# A minibinder against a helical face of glutamyl-tRNA amidotransferase

A phenylalanine stood out at this site on the glutamyl-tRNA amidotransferase from the Parcubacteria group. With the alanine beside it, it formed a small hydrophobic patch on a largely charged and polar surface.

Target sequence: MSLQKNIEKDLQTALKDKHQGKLNTLRLLKSALHNKNIELKSKEELSDDQVIAIIRQEVKRRRDSIEAFQQGNRPELAEKEQREMDILSIYLPAMISEDALENIIDQVIAAGYDNFGQVMKEVMSRTEGKADGKTVQQLVKAKLST

Starting minibinder, 75 residues: MSDEEAERAVLLFAAKNRGQIVYLLRRGMPPEAIAEYLAKKLLELLGEGSSRLYNLFRSDFKRIIEEIEERLQRQ

The predicted pose of the binder on its target:
């Protein structure tokens, strides 16, 4: 079952269970996915990668807001954002360990990819969305500057 | 940094972060608090620590954010 269909199923479950916080969060996510379909001028189901990208954007938005509410001494608002972020994060793939990522980077370099762009492209391909691009960039830069 | 350069930096940063400003306003954060947050973020980005620039940034951000808030209320 596609990630988008799983989200829709969970939205219906949250409605049936009267889980208001989860329902509100998933309705906002469904709206963001719908807006992406409009942007693409497509009624076809979004790919799992497209859905993941949108979820990461929504998570980042909430992470930044938690920081802002904490600085503004609004911890109740920060807690609400944290709960929404936790709900959204369920749909993200488990992140690869730093040790496993370093091994993949070493394998890519050993395979003959030797410039930053080539290494980044191949590492991101092999990690299949399970590695944070900023983390990969930092590690690749470190490995290639030696 | 001149006052003119500071105003331009604030305008560019606010434009880049308009989506976050609208989001924070809708989640209940008042314009003054958002302005303080963005002023600190802009100072950090620029590597600056001046209280003059902080106050200038905060004031300019607050004005822009209040204009955004006003437009949201008309809708």
């Amino acid at each position: 079952m596609s990630l988008q269909k799983n989200i829709e199923k969970d939205l219906q479950t949250a409605l049936k269970d009267k889980h208001q916080g989860k329902l509100n969060t998933l309705r906002l996510l469904k709206s963001a996915l719908h807006n992406k379909n409009i942007e693409l001028k497509s009624k076809e189901e979004l790919s799992d990668d497209q859905v993941i990208a949108i979820i990461r954007q929504e998570v980042k938005r909430r992470r930044d807001s938690i920081e802002a509410f904490q600085q503004g001494n609004r911890p109740e608002l920060a807690e609400k954002e944290q709960r929404e972020m936790d709900i959204l994060s369920i749909y993200l793939p488990a992140m690869i360990s730093e040790d496993a990522l370093e091994n993949i980077i070493d394998q890519v370099i050993a395979a003959g990819y030797d410039n930053f762009g080539q290494v980044m492209k191949e590492v991101m391909s092999r990690t299949e969305g399970k590695a944070d691009g900023k983390t990969v960039q930092q590690l690749v830069k470190a490995k290639l500057s030696t | 940094m001149s006052d003119e350069e500071a105003e331009r930096a604030v305008l560019l940063f606010a434009a880049k972060n308009r989506g976050q400003i609208v989001y924070l306003l809708r989640r209940g954060m008042p314009p003054e608090a958002i302005a303080e947050y963005l002023a600190k973020k802009l100072l950090e980005l620029l590597g600056e620590g001046s209280s003059r620039l902080y106050n200038l940034f905060r004031s300019d951000f607050k004005r822009i954010i209040e204009e955004i808030e006003e437009r949201l209320q008309r809708q």

All structures and outcomes here were computed predictions, and real binding may differ.

In the starting model, binder Leu24 in the first helix and Met29 in the following loop covered target Ala68 and Phe69. Binder Tyr23 and Arg27 reached target Glu81 on one side, while Tyr37 and Lys41, from the binder's second helix, met target Glu67 on the other. Every swap was made in the binder, on the running best, which at first was the starting design.

## The flanks of the patch

The first candidate combined Tyr23 to Arg with Tyr37 to Trp. Tyr23 had lain against target Arg61 and Ser65 and hydrogen-bonded to Glu81; Tyr37 had touched target Ala68 and Gln71 and hydrogen-bonded to Glu67. In the prediction, the variant looked like neither a better nor a worse binder than the start, which was retained. Arg23 formed salt bridges with target Glu81 and Glu84 but sat near Arg62, and Trp37 reached target Asp64. Gains and losses may have cancelled.

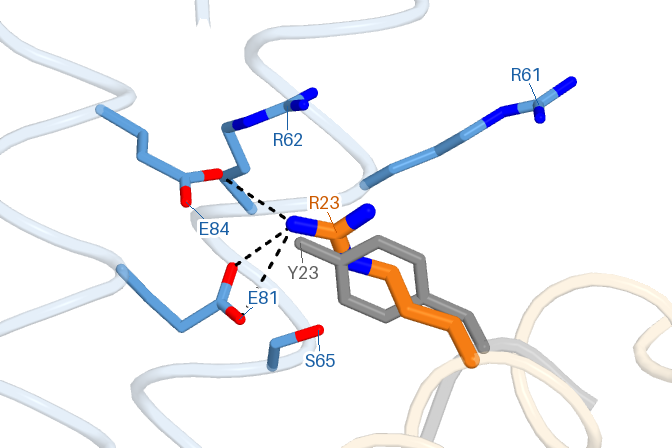
Tyr23 to Arg, with the old side chain gray, the new one orange, and target Arg61, Arg62, Ser65, Glu81 and Glu84 blue. These views use one predicted model apiece and draw its polar contacts as dashes; a bond that most other predictions lack is treated as absent in the text.

Tyr37 to Trp was then paired with Lys40 to Asn, where the lysine had only grazed target Gln71. The pair made the predicted interaction much stronger, and this became the running best. The broader indole kept the tyrosine's partners and added target Asp64, while Asn40 hydrogen-bonded to target Gln71. Binder Gly19 and Gln20 also gained hydrogen bonds to target Arg61, and Gln20 another to target Ser65. The binder perhaps seated better overall, though neither swap could be credited alone.

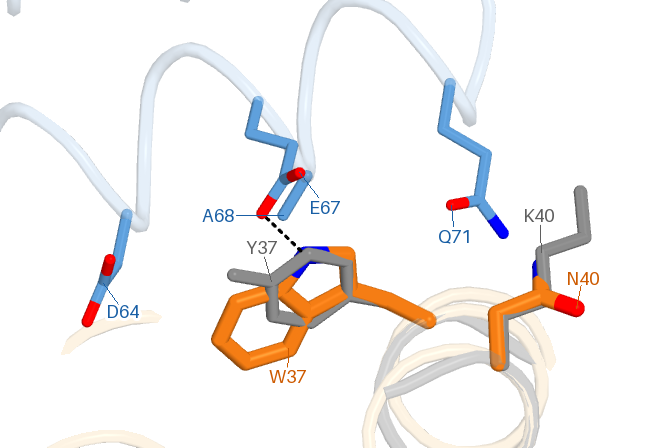
Tyr37 to Trp and Lys40 to Asn by target Asp64, Glu67, Ala68 and Gln71, with the old binder laid onto the new pose.

## Along the first helix

Leu24 to Ala shortened the side chain resting on target Ser65, Ala68 and Phe69. It seemed highly unfavorable to predicted binding. Alanine made no lasting contact, probably leaving the hydrophobic patch partly uncovered.

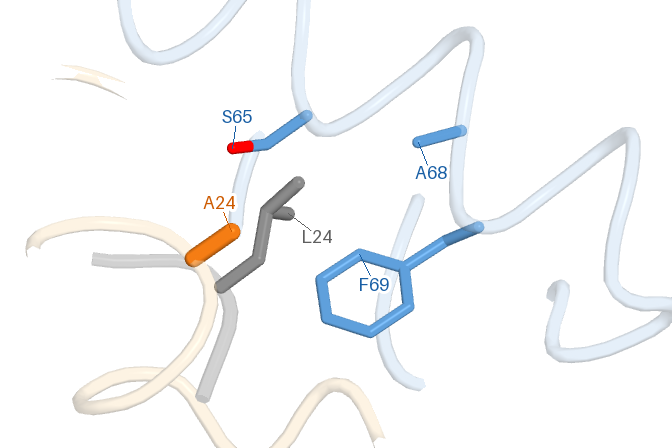
Leu24 to Ala, with target Ser65, Ala68 and Phe69.

Arg27 to Asn replaced a residue that lay on target Phe69 and formed salt bridges with Glu81 and Glu84, despite nearby Arg62 and Lys80. The variant was modelled as a worse binder than the running best. Asn27 still touched target Phe69 and made a backbone hydrogen bond with Arg74, but the pose shifted. A new salt bridge from binder Lys41 to target Asp64 apparently did not repay those lost.

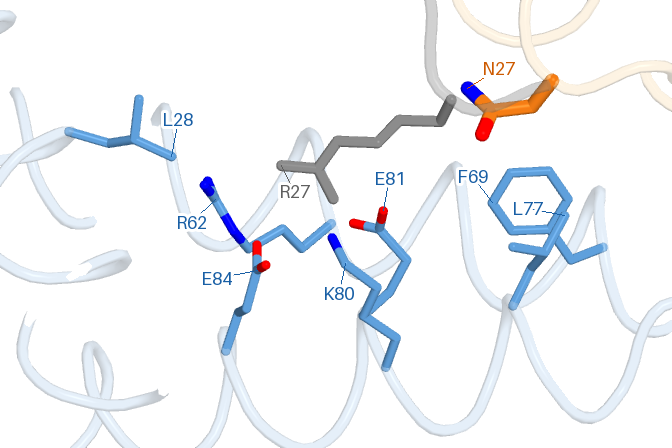
Arg27 to Asn, with target Phe69, Glu81 and Glu84.

Gln20 to Arg altered the amide that hydrogen-bonded to target Ser65 and the backbone of Arg61. It made the computed interaction much weaker. Arg20 paired with target Asp64 but approached the like charge of Lys60, and binder Trp37 let go of target Glu67. The added salt bridge was probably a poor trade for well-placed hydrogen bonds.

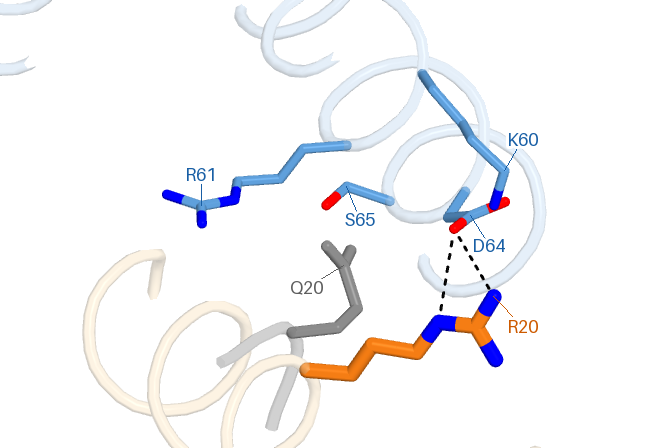
Gln20 to Arg, with target Lys60, Arg61, Asp64 and Ser65.

Tyr23 to Leu exchanged the ring that now lay against target Arg61, Arg62 and Ser65 and hydrogen-bonded to Glu81. The swap appeared very unfavorable to modelled binding. The binder could not be placed reliably, so I could only infer that a pure hydrocarbon suited these polar surroundings badly.

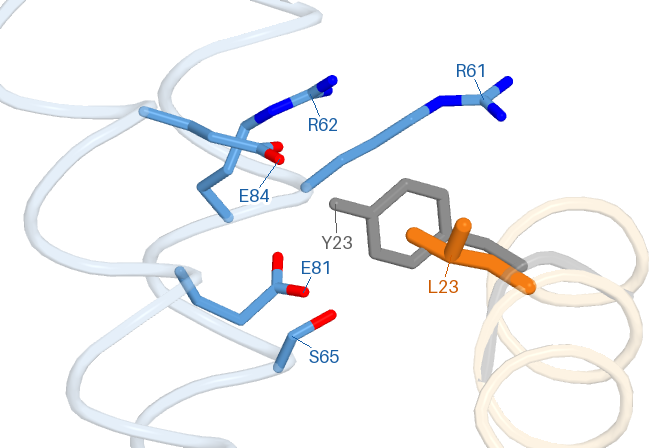
Tyr23 to Leu, with target Arg61, Arg62, Ser65 and Glu81.

## The loop and the helices on either side

Met29 to Val came with Trp37 to Lys. The methionine had covered target Ala68 and Phe69, and the tryptophan had spanned target Asp64, Glu67, Ala68 and Gln71. This looked like a far worse binder in the prediction, and no dependable pose emerged. Lost packing at either position could have been responsible, even with acidic partners available for the lysine.

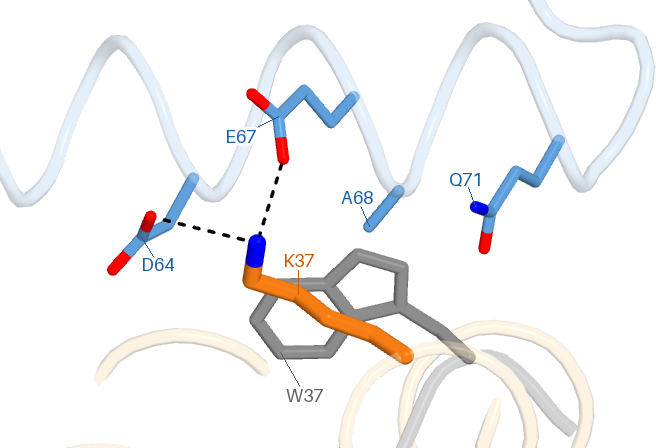
Trp37 to Lys, with target Asp64, Glu67, Ala68 and Gln71.

The next candidate joined Tyr23 to Gln, at the contact with target Arg61 and Glu81, to Leu45 to Gln, at a position with no regular target partner. Together they weakened the predicted interaction greatly, leaving the pose uncertain. Flexible glutamine may have been a poor substitute for a ring, or losing Leu45 may have disturbed the binder itself.

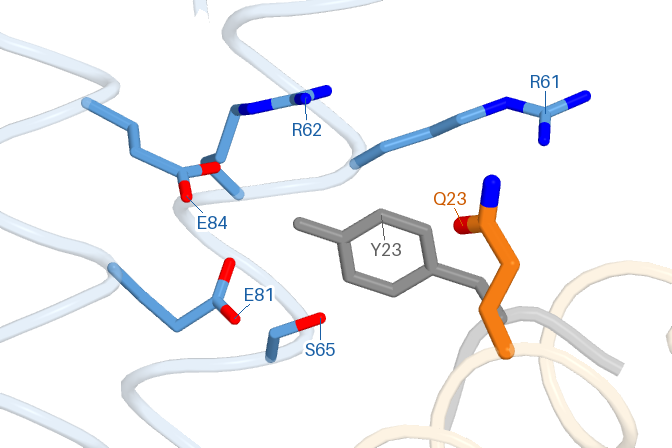
Tyr23 to Gln, with target Arg61, Ser65 and Glu81.

Tyr23 to Glu changed the same hydrogen-bond donor to target Glu81, this time alongside Glu44 to Ala, whose glutamate had no stable target contact. The combination seemed strongly unfavorable to computed binding. Again there was no trustworthy pose, although repulsion between Glu23 and target Glu81 and Glu84 was a plausible cause.

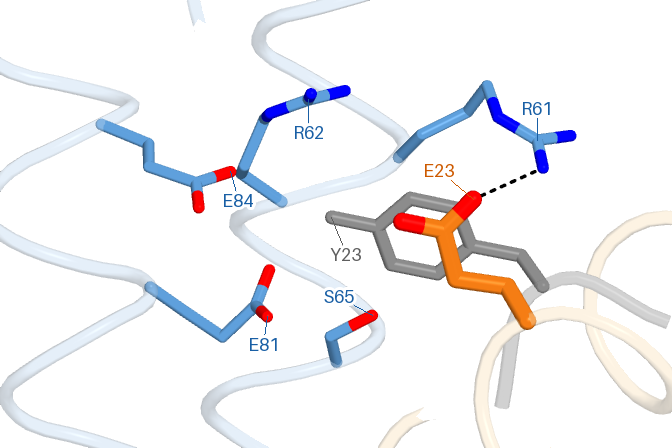
Tyr23 to Glu, with target Arg61, Arg62, Glu81 and Glu84.

Leu24 to Trp enlarged the side chain over target Ser65, Ala68 and Phe69. The model made it a worse binder than the running best. Trp24 kept those partners, added target Asp64 and hydrogen-bonded to Ser65, but binder Gly19 and Gln20 lost their hydrogen bonds to target Arg61. The indole likely won its contacts by displacing its neighbors.

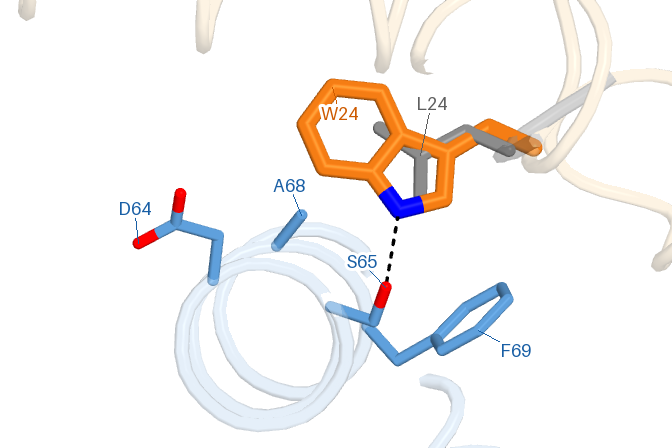
Leu24 to Trp, with target Asp64, Ser65, Ala68 and Phe69.

## The rim around target Glu67 and Gln71

Asn40 to Tyr and Glu44 to Tyr went in together; the asparagine had hydrogen-bonded to target Gln71, while the glutamate had no persistent partner. The predicted interaction became weaker. Tyr40 merely leaned on target Gln71, Tyr44 stayed unengaged, and binder Trp37 lost its packing against target Glu67. The extra aromatic bulk seemed to buy little here.

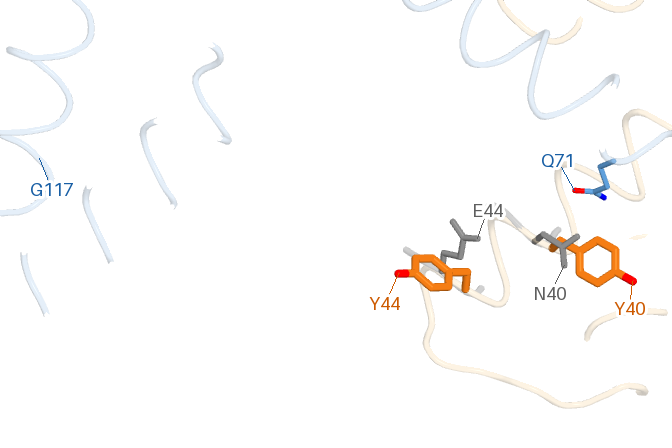
Asn40 to Tyr and Glu44 to Tyr, with target Gln71 and Gly117.

Met29 to Phe put a ring at the loop's contact with target Ala68 and Phe69. It appeared inconsequential for predicted binding, and methionine stayed. Phe29 held both contacts and reached target Gly72, but binder Arg27 came off target Phe69 and binder Tyr23 off target Ser65, which suggested a roughly even exchange.

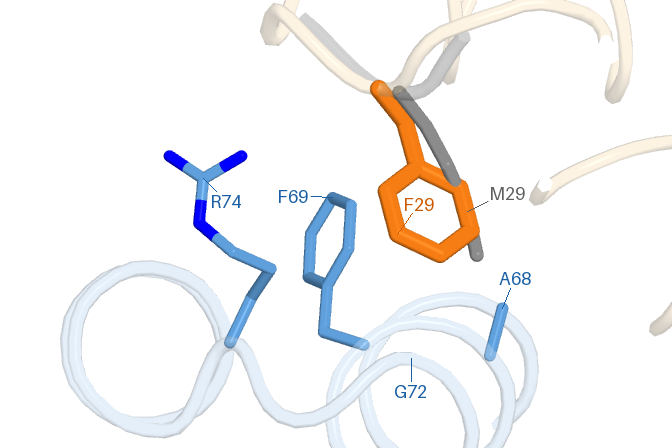
Met29 to Phe, with target Ala68, Phe69, Gly72 and Arg74.

Lys41 to Asn changed the salt-bridge partner of target Glu67. The variant came out as a worse predicted binder. Short, neutral Asn41 scarcely reached the glutamate, and with no other contacts changing, the missing ion pair was the likely cause.

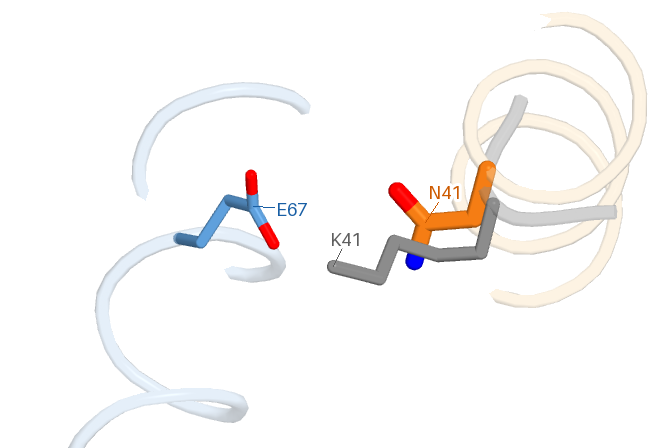
Lys41 to Asn, with target Glu67.

## Across the patch and its polar borders

Arg27 to Ile placed a branched hydrocarbon where arginine had touched target Phe69 and paired with Glu81 and Glu84. It made the modelled interaction far weaker. Ile27 still met the phenylalanine, but the pose moved and binder Leu24 left target Ala68 and Phe69. As with asparagine, the shift suggested that the salt bridges had held the helix in register.

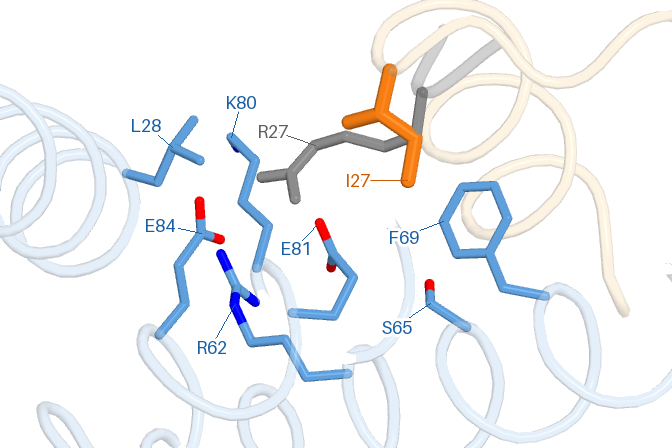
Arg27 to Ile, with target Phe69, Glu81 and Glu84.

Trp37 to Met, at the broad contact from target Asp64 to Gln71, was combined with Gly47 to Ser, a loop position without a settled target contact. The pair seemed very unfavorable to predicted binding. Met37 touched only target Ala68, Ser47 found no partner, and binder Gly19 and Gln20 lost their hydrogen bonds to the target. I suspected the missing indole, though the loop swap could have contributed.

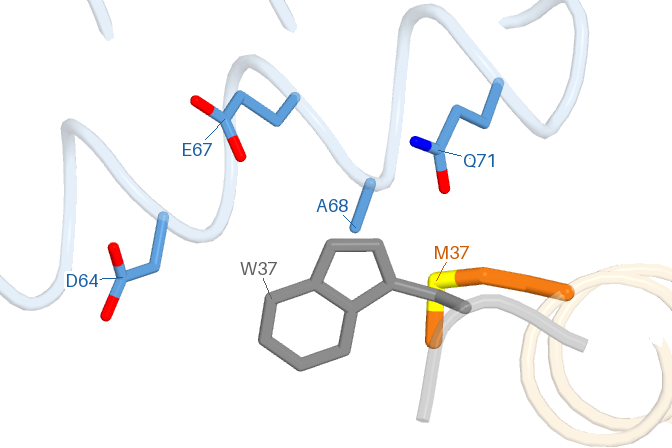
Trp37 to Met, with target Asp64, Glu67, Ala68 and Gln71.

Glu36 to Asn and Glu44 to Gln neutralized two acids, of which only the first had brushed target Gln71. The variant was predicted to bind about as well as the running best and was not carried forward. Asn36 remained marginal and Gln44 unengaged, so these charges probably mattered little to the interface.

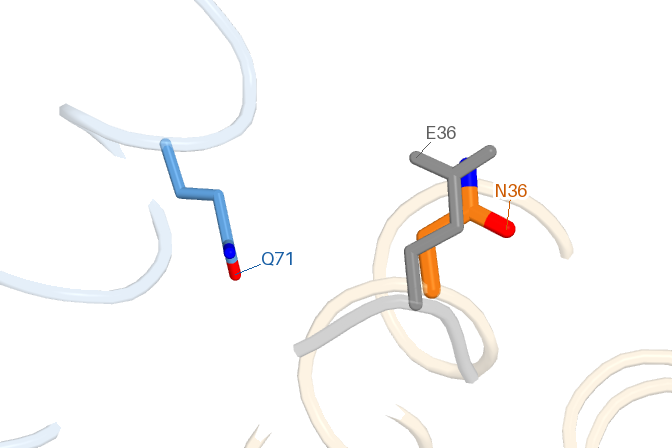
Glu36 to Asn, with target Gln71.

Leu24 to Phe brought a flat ring to the contact with target Ser65, Ala68 and Phe69. It weakened the computed interaction. Phe24 gained target Asp64 but lost Phe69, and binder Gln20 and Tyr23 both gave up contacts with target Ser65. Like tryptophan, it was presumably too bulky to fit without disturbing its neighbors.

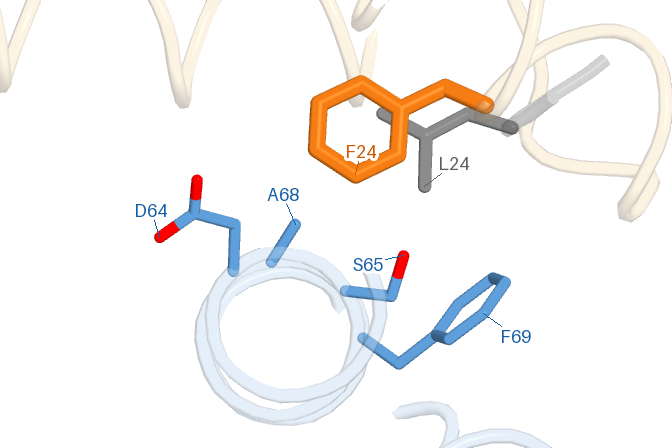
Leu24 to Phe, with target Asp64, Ser65, Ala68 and Phe69.

Arg27 to Tyr and Lys41 to Asp changed the residues paired with target Glu81 and Glu84 on one flank and Glu67 on the other. This appeared strongly unfavorable to modelled binding, and no reliable pose was found. Removing both positive charges while setting an acid near target Glu67 offered a likely explanation, though the effects could not be separated.

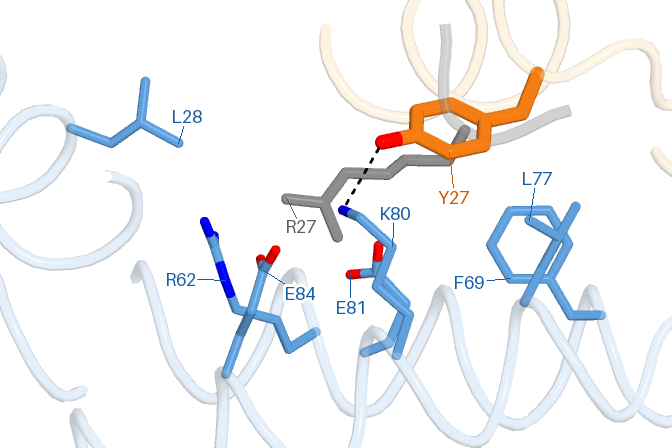
Arg27 to Tyr, with target Phe69, Glu81 and Glu84.

Tyr23 to His put a smaller ring where tyrosine had touched target Arg61, Arg62 and Ser65 and hydrogen-bonded to Glu81. In the prediction it looked like a better binder, and it became the running best. His23 stayed against target Arg61 and hydrogen-bonded to both Ser65 and Glu81, although binder Gly19 lost its backbone hydrogen bond. With two ring nitrogens, imidazole probably served both polar partners while preserving a flat face for the arginine.

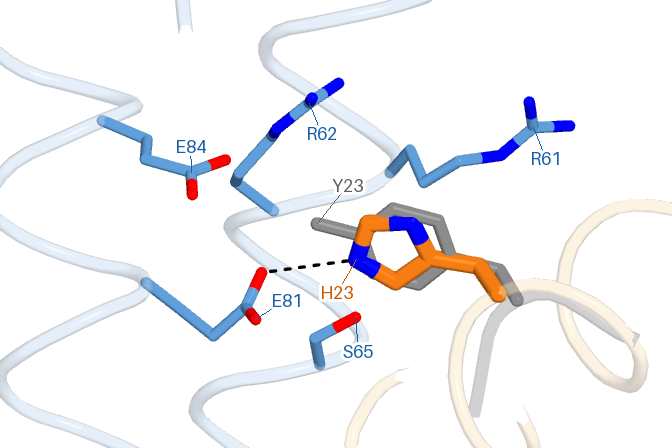
Tyr23 to His, with target Arg61, Ser65 and Glu81.

## The whole interface

The best design carried Tyr23 to His, Tyr37 to Trp and Lys40 to Asn. It was predicted to bind far better than the start, with a confidently modelled interface.

Final sequence: MSDEEAERAVLLFAAKNRGQIVHLLRRGMPPEAIAEWLANKLLELLGEGSSRLYNLFRSDFKRIIEEIEERLQRQ

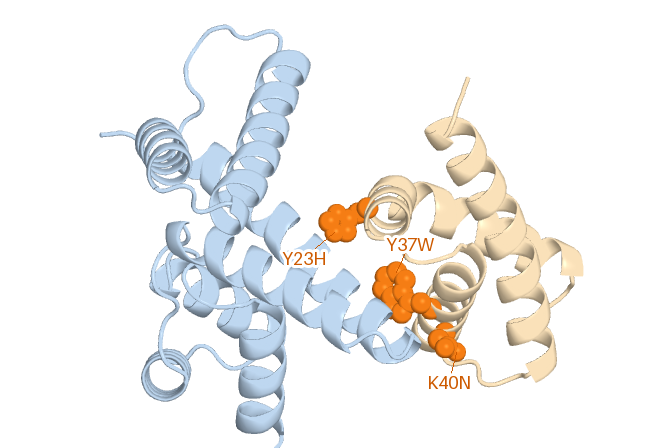
The final complex, with the target pale blue, the binder pale orange and side chains that differ from the start as orange spheres.

The predictions favored a closely fitted hydrophobic cover over target Ala68 and Phe69. At binder position 24 that meant leucine, since alanine seemed too small and aromatic rings too large, whereas position 29 accepted methionine or phenylalanine. Position 37 was best served by the broad, hydrogen-bonding tryptophan, though it was never changed alone. The role of its companion Asn40 was less certain, as it was not among the final design's main contacts.

Around that core, the predictions favored glutamine at binder position 20 and a small polar ring at 23, matched to target Arg61, Ser65 and Glu81. They also favored long, positive side chains on both flanks: binder Arg27 for target Glu81 and Glu84, and binder Lys41 for target Glu67. Binder positions 36 and 44 tolerated neutral amides. The changes to avoid were removing those positive charges, putting leucine or an acid at 23, and adding bulk that gained a local contact at the expense of neighboring hydrogen bonds.